Side-chain swaps in an antibody Fv against a bacterial ArsR family transcriptional regulator

Target sequence: MKLLFHPKRNEIELSSVLQALSDPIRLNIVAEIQLNGEKPCSYFEVPIAKSTMSHHLRTLREAGVVFVRRQGTQRFISIRTKDLEDKFPGLLHSILNAFEVSSKK

Starting Fv, each chain numbered sequentially: VH: EVQLVESGGGLVQPGGSLRLSCAASGFSIDLHSIHWVRQAPGKGLEWVASIDPFDGDTSYADSVKGRFTISADTSKNTAYLQMNSLRAEDTAVYYCARLNFIPGPGGRPDDSTYWGQGTLVTVSS VL: DIQMTQSPSSLSASVGDRVTITCRASQSIDDKNFAWYQQKPGKAPKLLIYSASTLQSGVPSRFSGSRSGTDFTLTISSLQPEDFATYYCQQFSDDLRVTFGQGTKVELK

The predicted pose of the binder on its target:
């Protein structure tokens, strides 16, 4: 069984986090997990997309924004809140709050 | 609604090849593991192979390793089982399935185990 | 690999009987990775119980699942005519491997 790549805390880069969050689909994913906690990855499936949802989740994982754990044949996704807050205090909260405000229009 | 539909079964001679298809509808396979399970006539269920399209990870039963290859085409929402060097003991109904249901907090209502109808593979001279 | 050994391989019972089927894992497994299935001839298996003891939606309450150590038990408290079938236990692993027990056929006496 192949372990999924996650950067260590000290390997998480600001530019990678910002790039991972620069997409409205990925912002919605992270906002949903922030609000409601850990989800199975299948929670985010959509009927049609030019990019597959697995690509979006992988992009967030490889940037260090989220953590993917395995349980049996399923995968669960959560935000790396402690790691992100330790490296970039207040960053994720500010981004998600701005996203919420911009979405109310 | 979630459906899995197998196709590609048939009669083949020993040493031959077949490719089975598992067409999924009502869900996207890119976020789910897909499994092939077979059942020889009058016998029990035997797991054959699994794929997780999320990272391309695969596993095979020892009885088929090196002869069978599982794959997925997420753009067609379809999984495949390529069966090479077929033997008489590979004769079975082959099911594709989405196995295991672990409802997490906020899980989807349709998170459940689903099986296809099966497709018969007969290996006989 | 984890082995799943079911007992008995078959049994004969009458309507109204209490039926108990046991599945032993060769090593400790997580309850969340264990399930029971029912299969009737010519049909795909049907999920009865997941996470060792949780009834799937639509499954009658006469079915129950439990665990003691490495032994998992399926119980039918009062057998009905539609319960004559073959029953399988199943486990999952984090490396995508699946193991079924060999099955228990429940027949009308």
């Amino acid at each position: 069984m192949k372990l999924l790549f996650h950067p260590k805390r000290n390997e998480i880069e600001l530019s990678s986090v910002l790039q991972a969050l620069s997409d409205p689909i990925r912002l919605n994913i992270v906002a949903e997990i922030q609000l409601n906690g850990e989800k199975p990855c299948s929670y985010f499936e959509v009927p049609i997309a030019k990019s597959t949802m697995s690509h979006h989740l992988r992009t967030l994982r490889e940037a260090g924004v989220v953590f993917v754990r395995r349980q049996g044949t399923q995968r669960f996704i959560s935000i790396r809140t402690k790691d992100l807050e330790d490296k970039f205090p207040g960053l994720l909260h500010s981004i998600l709050n701005a996203f919420e405000v911009s979405s109310k229009k | 609604e979630v459906q899995l539909v197998e196709s590609g079964g048939g009669l083949v001679q020993p040493g031959g090849s077949l490719r089975l298809s598992c067409a999924a509808s009502g869900f996207s396979i890119d976020l789910h593991s897909i499994h092939w399970v077979r059942q020889a006539p009058g016998k029990g269920l035997e797991w054959v192979a699994s794929i997780d399209p999320f990272d391309g990870d695969t596993s095979y039963a020892d009885s088929v390793k090196g002869r069978f290859t599982i794959s997925a085409d997420t753009s067609k929402n379809t999984a495949y089982l390529q069966m090479n060097s077929l033997r008489a003991e590979d004769t079975a109904v082959y099911y594709c399935a989405r196995l295991n249901f672990i409802p997490g907090p906020g899980g989807r209502p349709d998170d459940s185990t689903y099986w296809g109808q099966g497709t018969l593979v007969t290996v006989s001279s | 690999d984890i082995q799943m050994t079911q007992s008995p391989s078959s049994l004969s019972a009458s309507v109204g009987d209490r039926v108990t089927i046991t599945c032993r894992a060769s090593q400790s497994i997580d309850d969340k990775n264990f399930a029971w299935y029912q299969q009737k001839p010519g049909k795909a298996p049907k999920l009865l119980i997941y996470s060792a003891s949780t009834l799937q939606s639509g499954v009658p309450s006469r079915f129950s699942g439990s665990r003691s150590g490495t032994d998992f038990t399926l119980t039918i408290s009062s057998l009905q005519p539609e319960d004559f079938a073959t029953y399988y236990c199943q486990q999952f692993s984090d490396d995508l491997r699946v193991t079924f027990g060999q099955g228990t056929k429940v027949e009308l006496k």

All structures and binding outcomes here were computed, and none was measured in an experiment.

The first mutant carried heavy-chain L31Y/D111S. L31 lay against target C41, S42, E45, M53 and S54, while D111 only grazed P40 and S42. The pair was expected to hurt binding badly, and the starting design remained the reference. No reliable pose emerged. Tyrosine may be too bulky for leucine's enclosed site, though neither swap was tested alone.

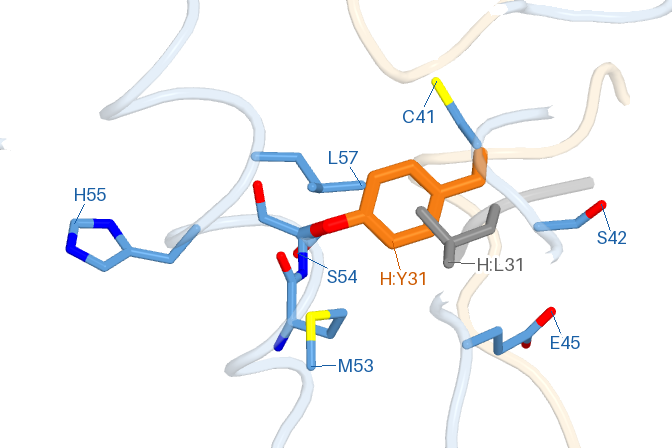
Heavy-chain L31Y near target C41, S42, E45, M53 and S54, with the old side chain gray, the new one orange and target residues blue. Throughout, dashed lines are the polar contacts of just the one model drawn; the text goes by what most predictions agree on, which may be fewer bonds.

Heavy-chain I102L/R108K came with light-chain N33D/S93R. I102 rested on target Q74 and F76, its backbone hydrogen-bonding to Q74, and R108 leaned on Y43. N33 hydrogen-bonded to Q71, and S93 brushed G72. This set was expected to hurt. With the complex too uncertain to read, no single swap could be blamed.

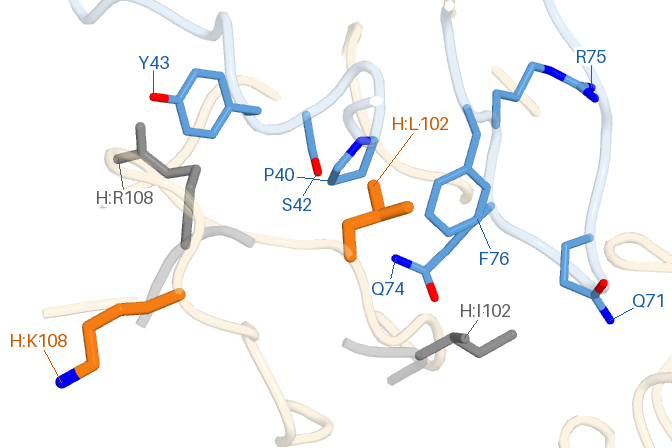
Heavy-chain I102L/R108K, overlaid on the reference pose, near target Y43, Q74 and F76.

Light-chain S93R returned alongside heavy-chain P53T/F54Q/P103G. F54 lay against target S54, L57 and R75 and made a backbone hydrogen bond to R58; neither proline had a lasting contact. The combination was expected to help and became the reference. Q54 kept only the S54 and R75 contacts, and the other new residues added none. Elsewhere, heavy-chain D52 gained a salt bridge to target R70, D57 and F101 gained hydrogen bonds to K2 and Q74 respectively, and D55 left L4. Replacing two rigid prolines may have let the loops settle, but the credit belongs to the group.

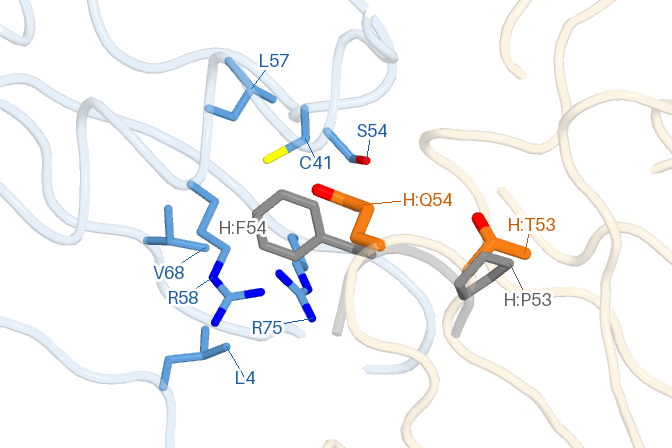
Heavy-chain P53T/F54Q near target S54, L57, R58 and R75.

Light-chain F92E replaced a ring that sat against target G72 and T73. Little change in binding was expected, so the reference stood. Glutamate kept both contacts and hydrogen-bonded to T73, which light-chain L96 now also touched. However, heavy-chain L31 lost target C41, while L99 and D111 lost hydrogen bonds to T73 and S42. Gains and losses apparently cancelled.

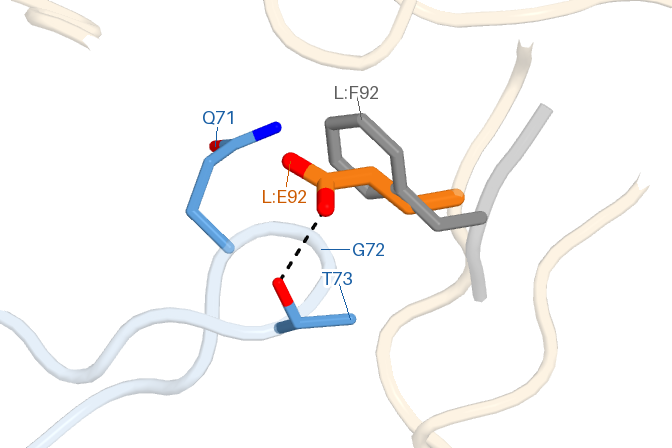
Light-chain F92E beside target Q71, G72 and T73.

In heavy-chain G26M/S28R/D55R/P105F, the best-connected old residue was D55, with salt bridges to target R70 and R75 and a backbone hydrogen bond to K2. The S28 backbone bonded to target E45, while G26 and P105 only skimmed the surface. These swaps were expected to hurt severely, and no dependable pose was found. An arginine facing two target arginines would plausibly be repelled, although the other three swaps also added bulk.

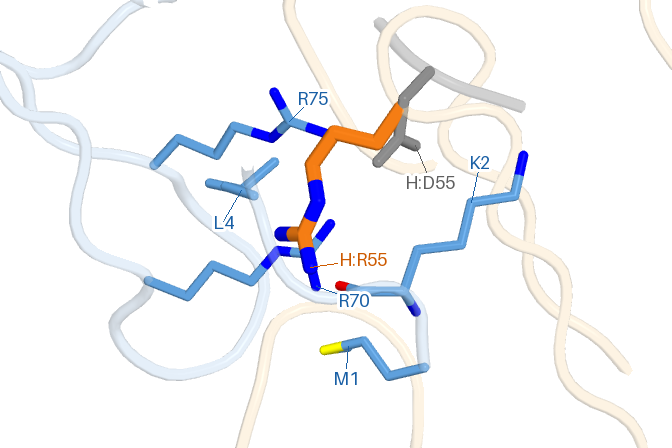
Heavy-chain D55R, overlaid on the reference pose, near target K2, R70 and R75.

Light-chain V98T altered a CDR-L3 residue with no persistent target contact. It was expected to help, and it joined the reference. Threonine also stayed clear of the target, but heavy-chain L99 now nestled against target T73. An indirect effect on loop packing is possible; the contacts explain little.

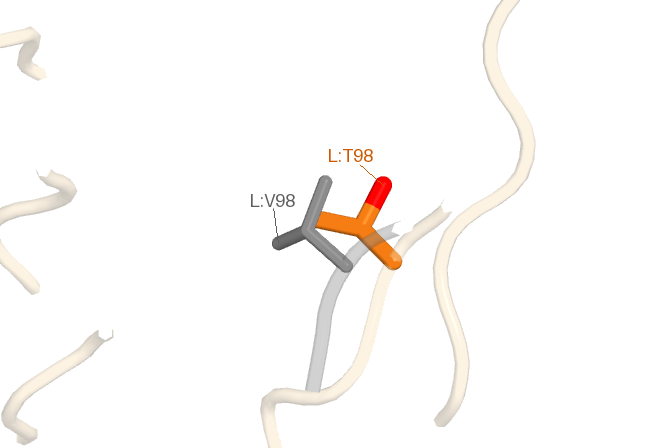
Light-chain V98T, with no target residue near enough to draw.

Another mutant combined heavy-chain D30T/D57S with light-chain N33T/D94L. D30 hydrogen-bonded to target M53 and S54, and D57 met M1, K2 and R70. N33 bonded to Q71, and D94 to the G72 backbone while touching R70 and Q71. The four were expected to hurt greatly, leaving no credible pose. Removing three acids and disturbing several hydrogen bonds at once probably cost too much.

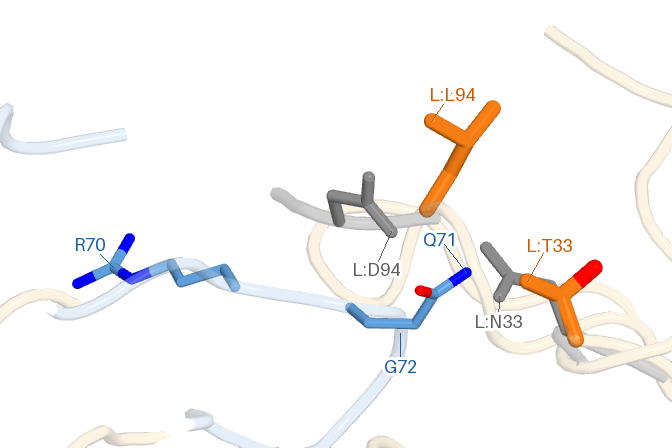
Light-chain N33T/D94L, overlaid on the reference pose, near target R70, Q71 and G72.

Heavy-chain N100D/F101Y changed two CDR-H3 neighbours: N100 rested on target Q74, and F101 lightly touched T73 and Q74. The pair was expected to hurt. Both new residues stayed near Q74, but heavy-chain L31 lost target C41 and F44, and L99 lost its packing against T73. The added polarity bought no new bond and may have shifted the fit.

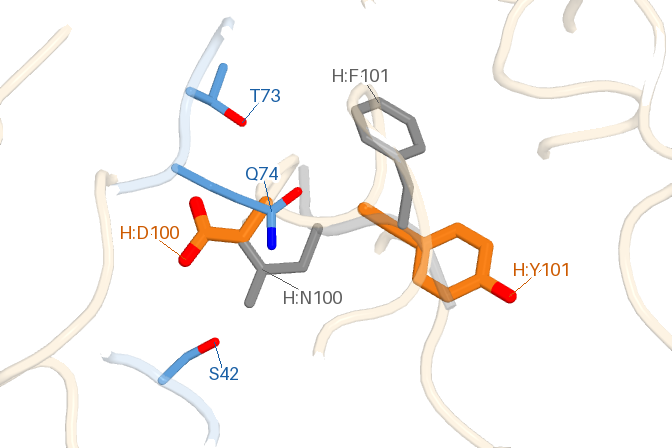
Heavy-chain N100D/F101Y near target S42, T73 and Q74.

Heavy-chain D52Q neutralised a CDR-H2 acid that bridged target R70 and R75. It was expected to hurt and was set aside. Glutamine hydrogen-bonded to the T73 backbone and lay against R75, while heavy-chain Q54 reached target C41 and D55 regained L4. In this setting, that seemingly failed to repay two salt bridges and the same L31 and L99 contacts that the previous mutant had lost.

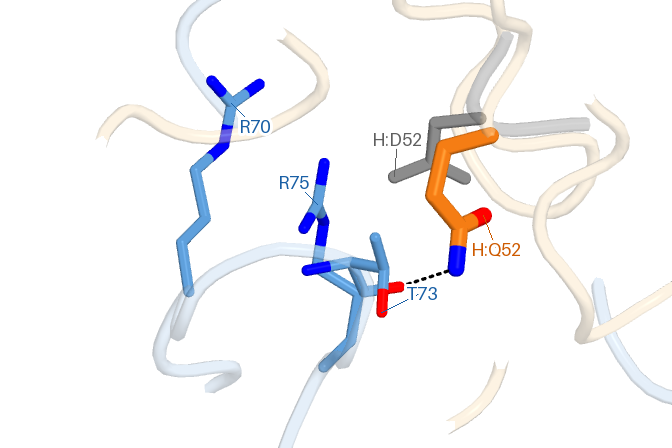
Heavy-chain D52Q near target R70, T73 and R75.

Heavy-chain D55I put a hydrophobic side chain in place of the other CDR-H2 acid bridging target R70 and R75. Even alone, this swap was expected to hurt heavily, and its pose was unreliable. Together with the D55R mutant, it suggested that this basic patch needs a negative charge at position 55.

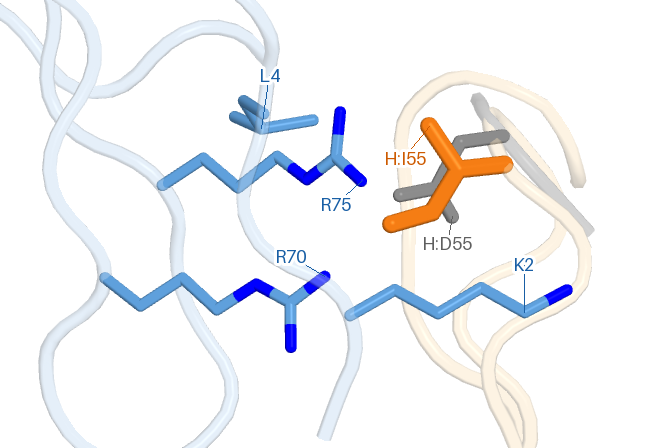
Heavy-chain D55I near target K2, L4, R70 and R75.

Heavy-chain F27Y was paired with light-chain N33S. F27 scarcely reached target E45, whereas N33 hydrogen-bonded to Q71. The two were expected to hurt a great deal, and no trustworthy complex resulted. Serine may be too short to reach Q71. All three mutants replacing N33 fared poorly, but always with other swaps present.

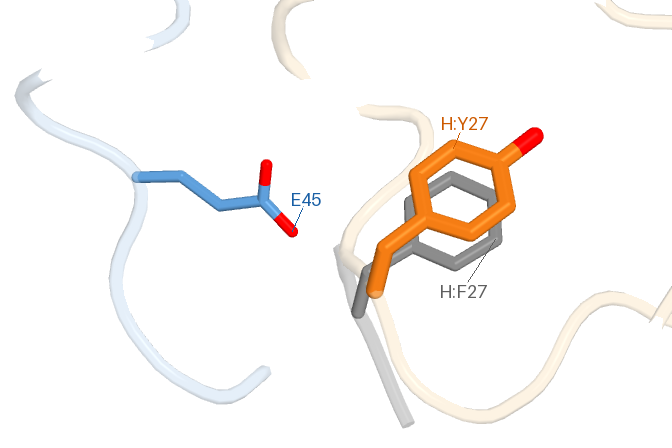
Heavy-chain F27Y near target E45.

Heavy-chain S33I/L99Q/R108Y came with light-chain D30Q. R108 now formed a salt bridge with target E45 and bonded to the S42 and Y43 backbone. L99 held T73 through packing and a backbone hydrogen bond, S33 grazed T73, and D30 grazed Q71. This mutant was expected to hurt sharply. It could not be placed with confidence; crowding around target T73 and the loss of arginine's polar bonds are both possible causes.

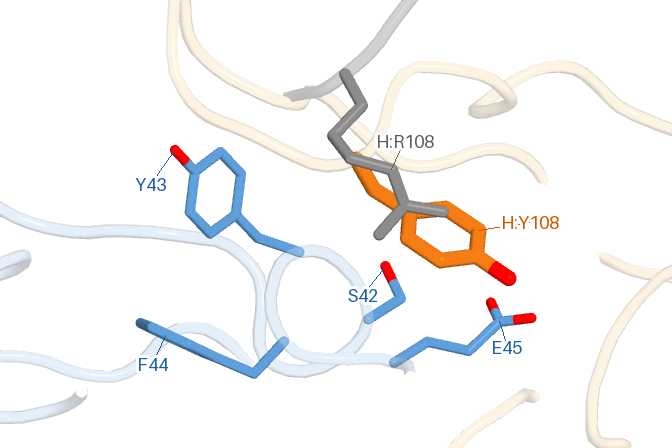
Heavy-chain R108Y, overlaid on the reference pose, near target S42, Y43 and E45.

Heavy-chain D57Y removed an acid that touched target M1 and K2, bonded to the K2 backbone and bridged R70. Binding was expected to stay about level, and the swap was not kept. Tyrosine gave up both polar bonds but still covered M1 and K2, and light-chain L96 picked up target T73. The charge at position 57 thus seemed more dispensable than that at 55.

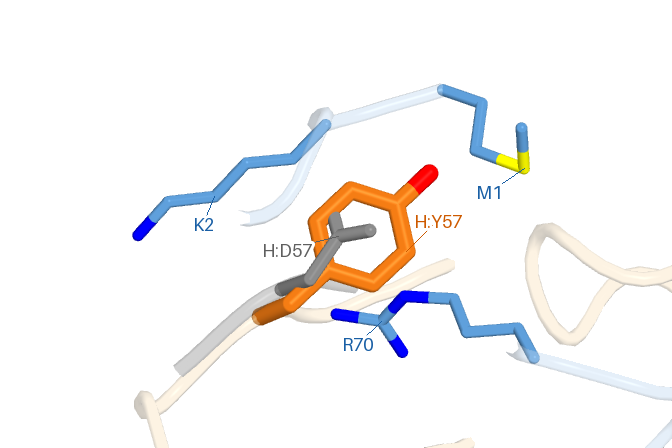
Heavy-chain D57Y near target M1, K2 and R70.

In heavy-chain G56S/R98Y, G56 had only a glancing contact with target K2, and R98 had no stable one. The swaps were expected to hurt substantially. Their own contacts were unchanged, but heavy-chain R108 lost target Y43 and L99 lost its packing on T73. Glycine often permits tight turns, and an arginine at the base of CDR-H3 often braces that loop, so either swap might have disturbed loop shape.

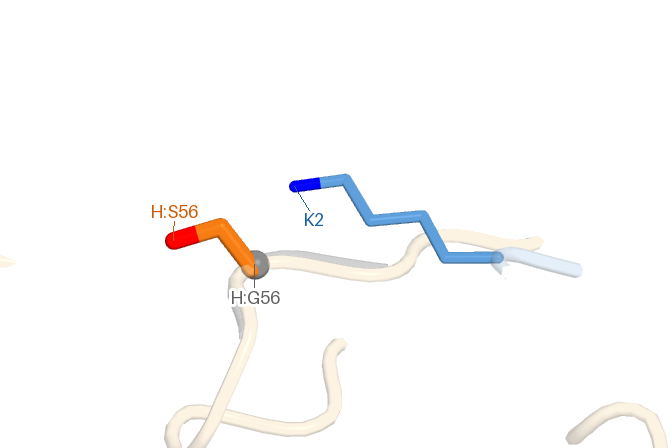
Heavy-chain G56S near target K2.

Heavy-chain D52Q and light-chain F92E were then combined, replacing the acid that bridged target R70 and R75 and the ring against G72 and T73. Together they were expected to help, and the mutant became the reference. Q52 hydrogen-bonded to the T73 backbone and E92 to T73 as well. Heavy-chain Q54, D55 and I102 gained target C41, L4 and Q71 respectively, while the R70 salt bridges and the L99 hydrogen bond disappeared. Heavy-chain L31 kept the C41 contact it had lost with either swap alone. Holding T73 from both chains may have steadied the fit, although F92E alone had been tried only before V98T was added.

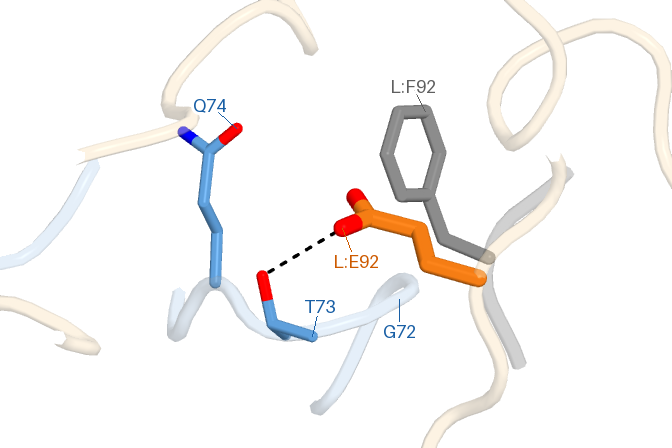
Light-chain F92E beside target G72, T73 and Q74.

That mutant was the best overall, carrying heavy-chain D52Q/P53T/F54Q/P103G and light-chain F92E/S93R/V98T. Its interface was modelled with confidence, and it was predicted to bind far better than the starting design.

Final Fv: VH: EVQLVESGGGLVQPGGSLRLSCAASGFSIDLHSIHWVRQAPGKGLEWVASIQTQDGDTSYADSVKGRFTISADTSKNTAYLQMNSLRAEDTAVYYCARLNFIGGPGGRPDDSTYWGQGTLVTVSS VL: DIQMTQSPSSLSASVGDRVTITCRASQSIDDKNFAWYQQKPGKAPKLLIYSASTLQSGVPSRFSGSRSGTDFTLTISSLQPEDFATYYCQQERDDLRTTFGQGTKVELK

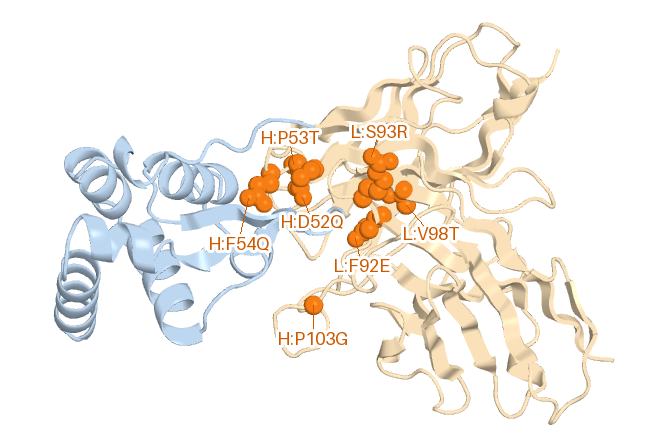
The final complex, with the target pale blue, the binder pale orange and side chains that differ from the start as orange spheres.

Against this target, the predictions favor close polar contact with the stretch from Q71 to F76. Heavy-chain Q52 and light-chain E92, introduced as a pair, join heavy-chain S33 in hydrogen-bonding to target T73. Light-chain N33 offers an amide to target Q71, light-chain D94 an acid to the G72 backbone, and heavy-chain I102 a hydrophobic surface to Q74 and F76. Nearby, the models favor leucine at heavy-chain 31, between target C41 and M53, with heavy-chain D30 bonding to the M53 and S54 backbone.

The clearest predicted requirement is an acid at heavy-chain 55 facing target R75, whereas the salt bridges to R70 could be traded away. The predictions argue against hydrophobic or positive side chains at that position and, less firmly because the swaps came in groups, against enlarging heavy-chain L31, replacing light-chain N33, or altering heavy-chain G56 and R98.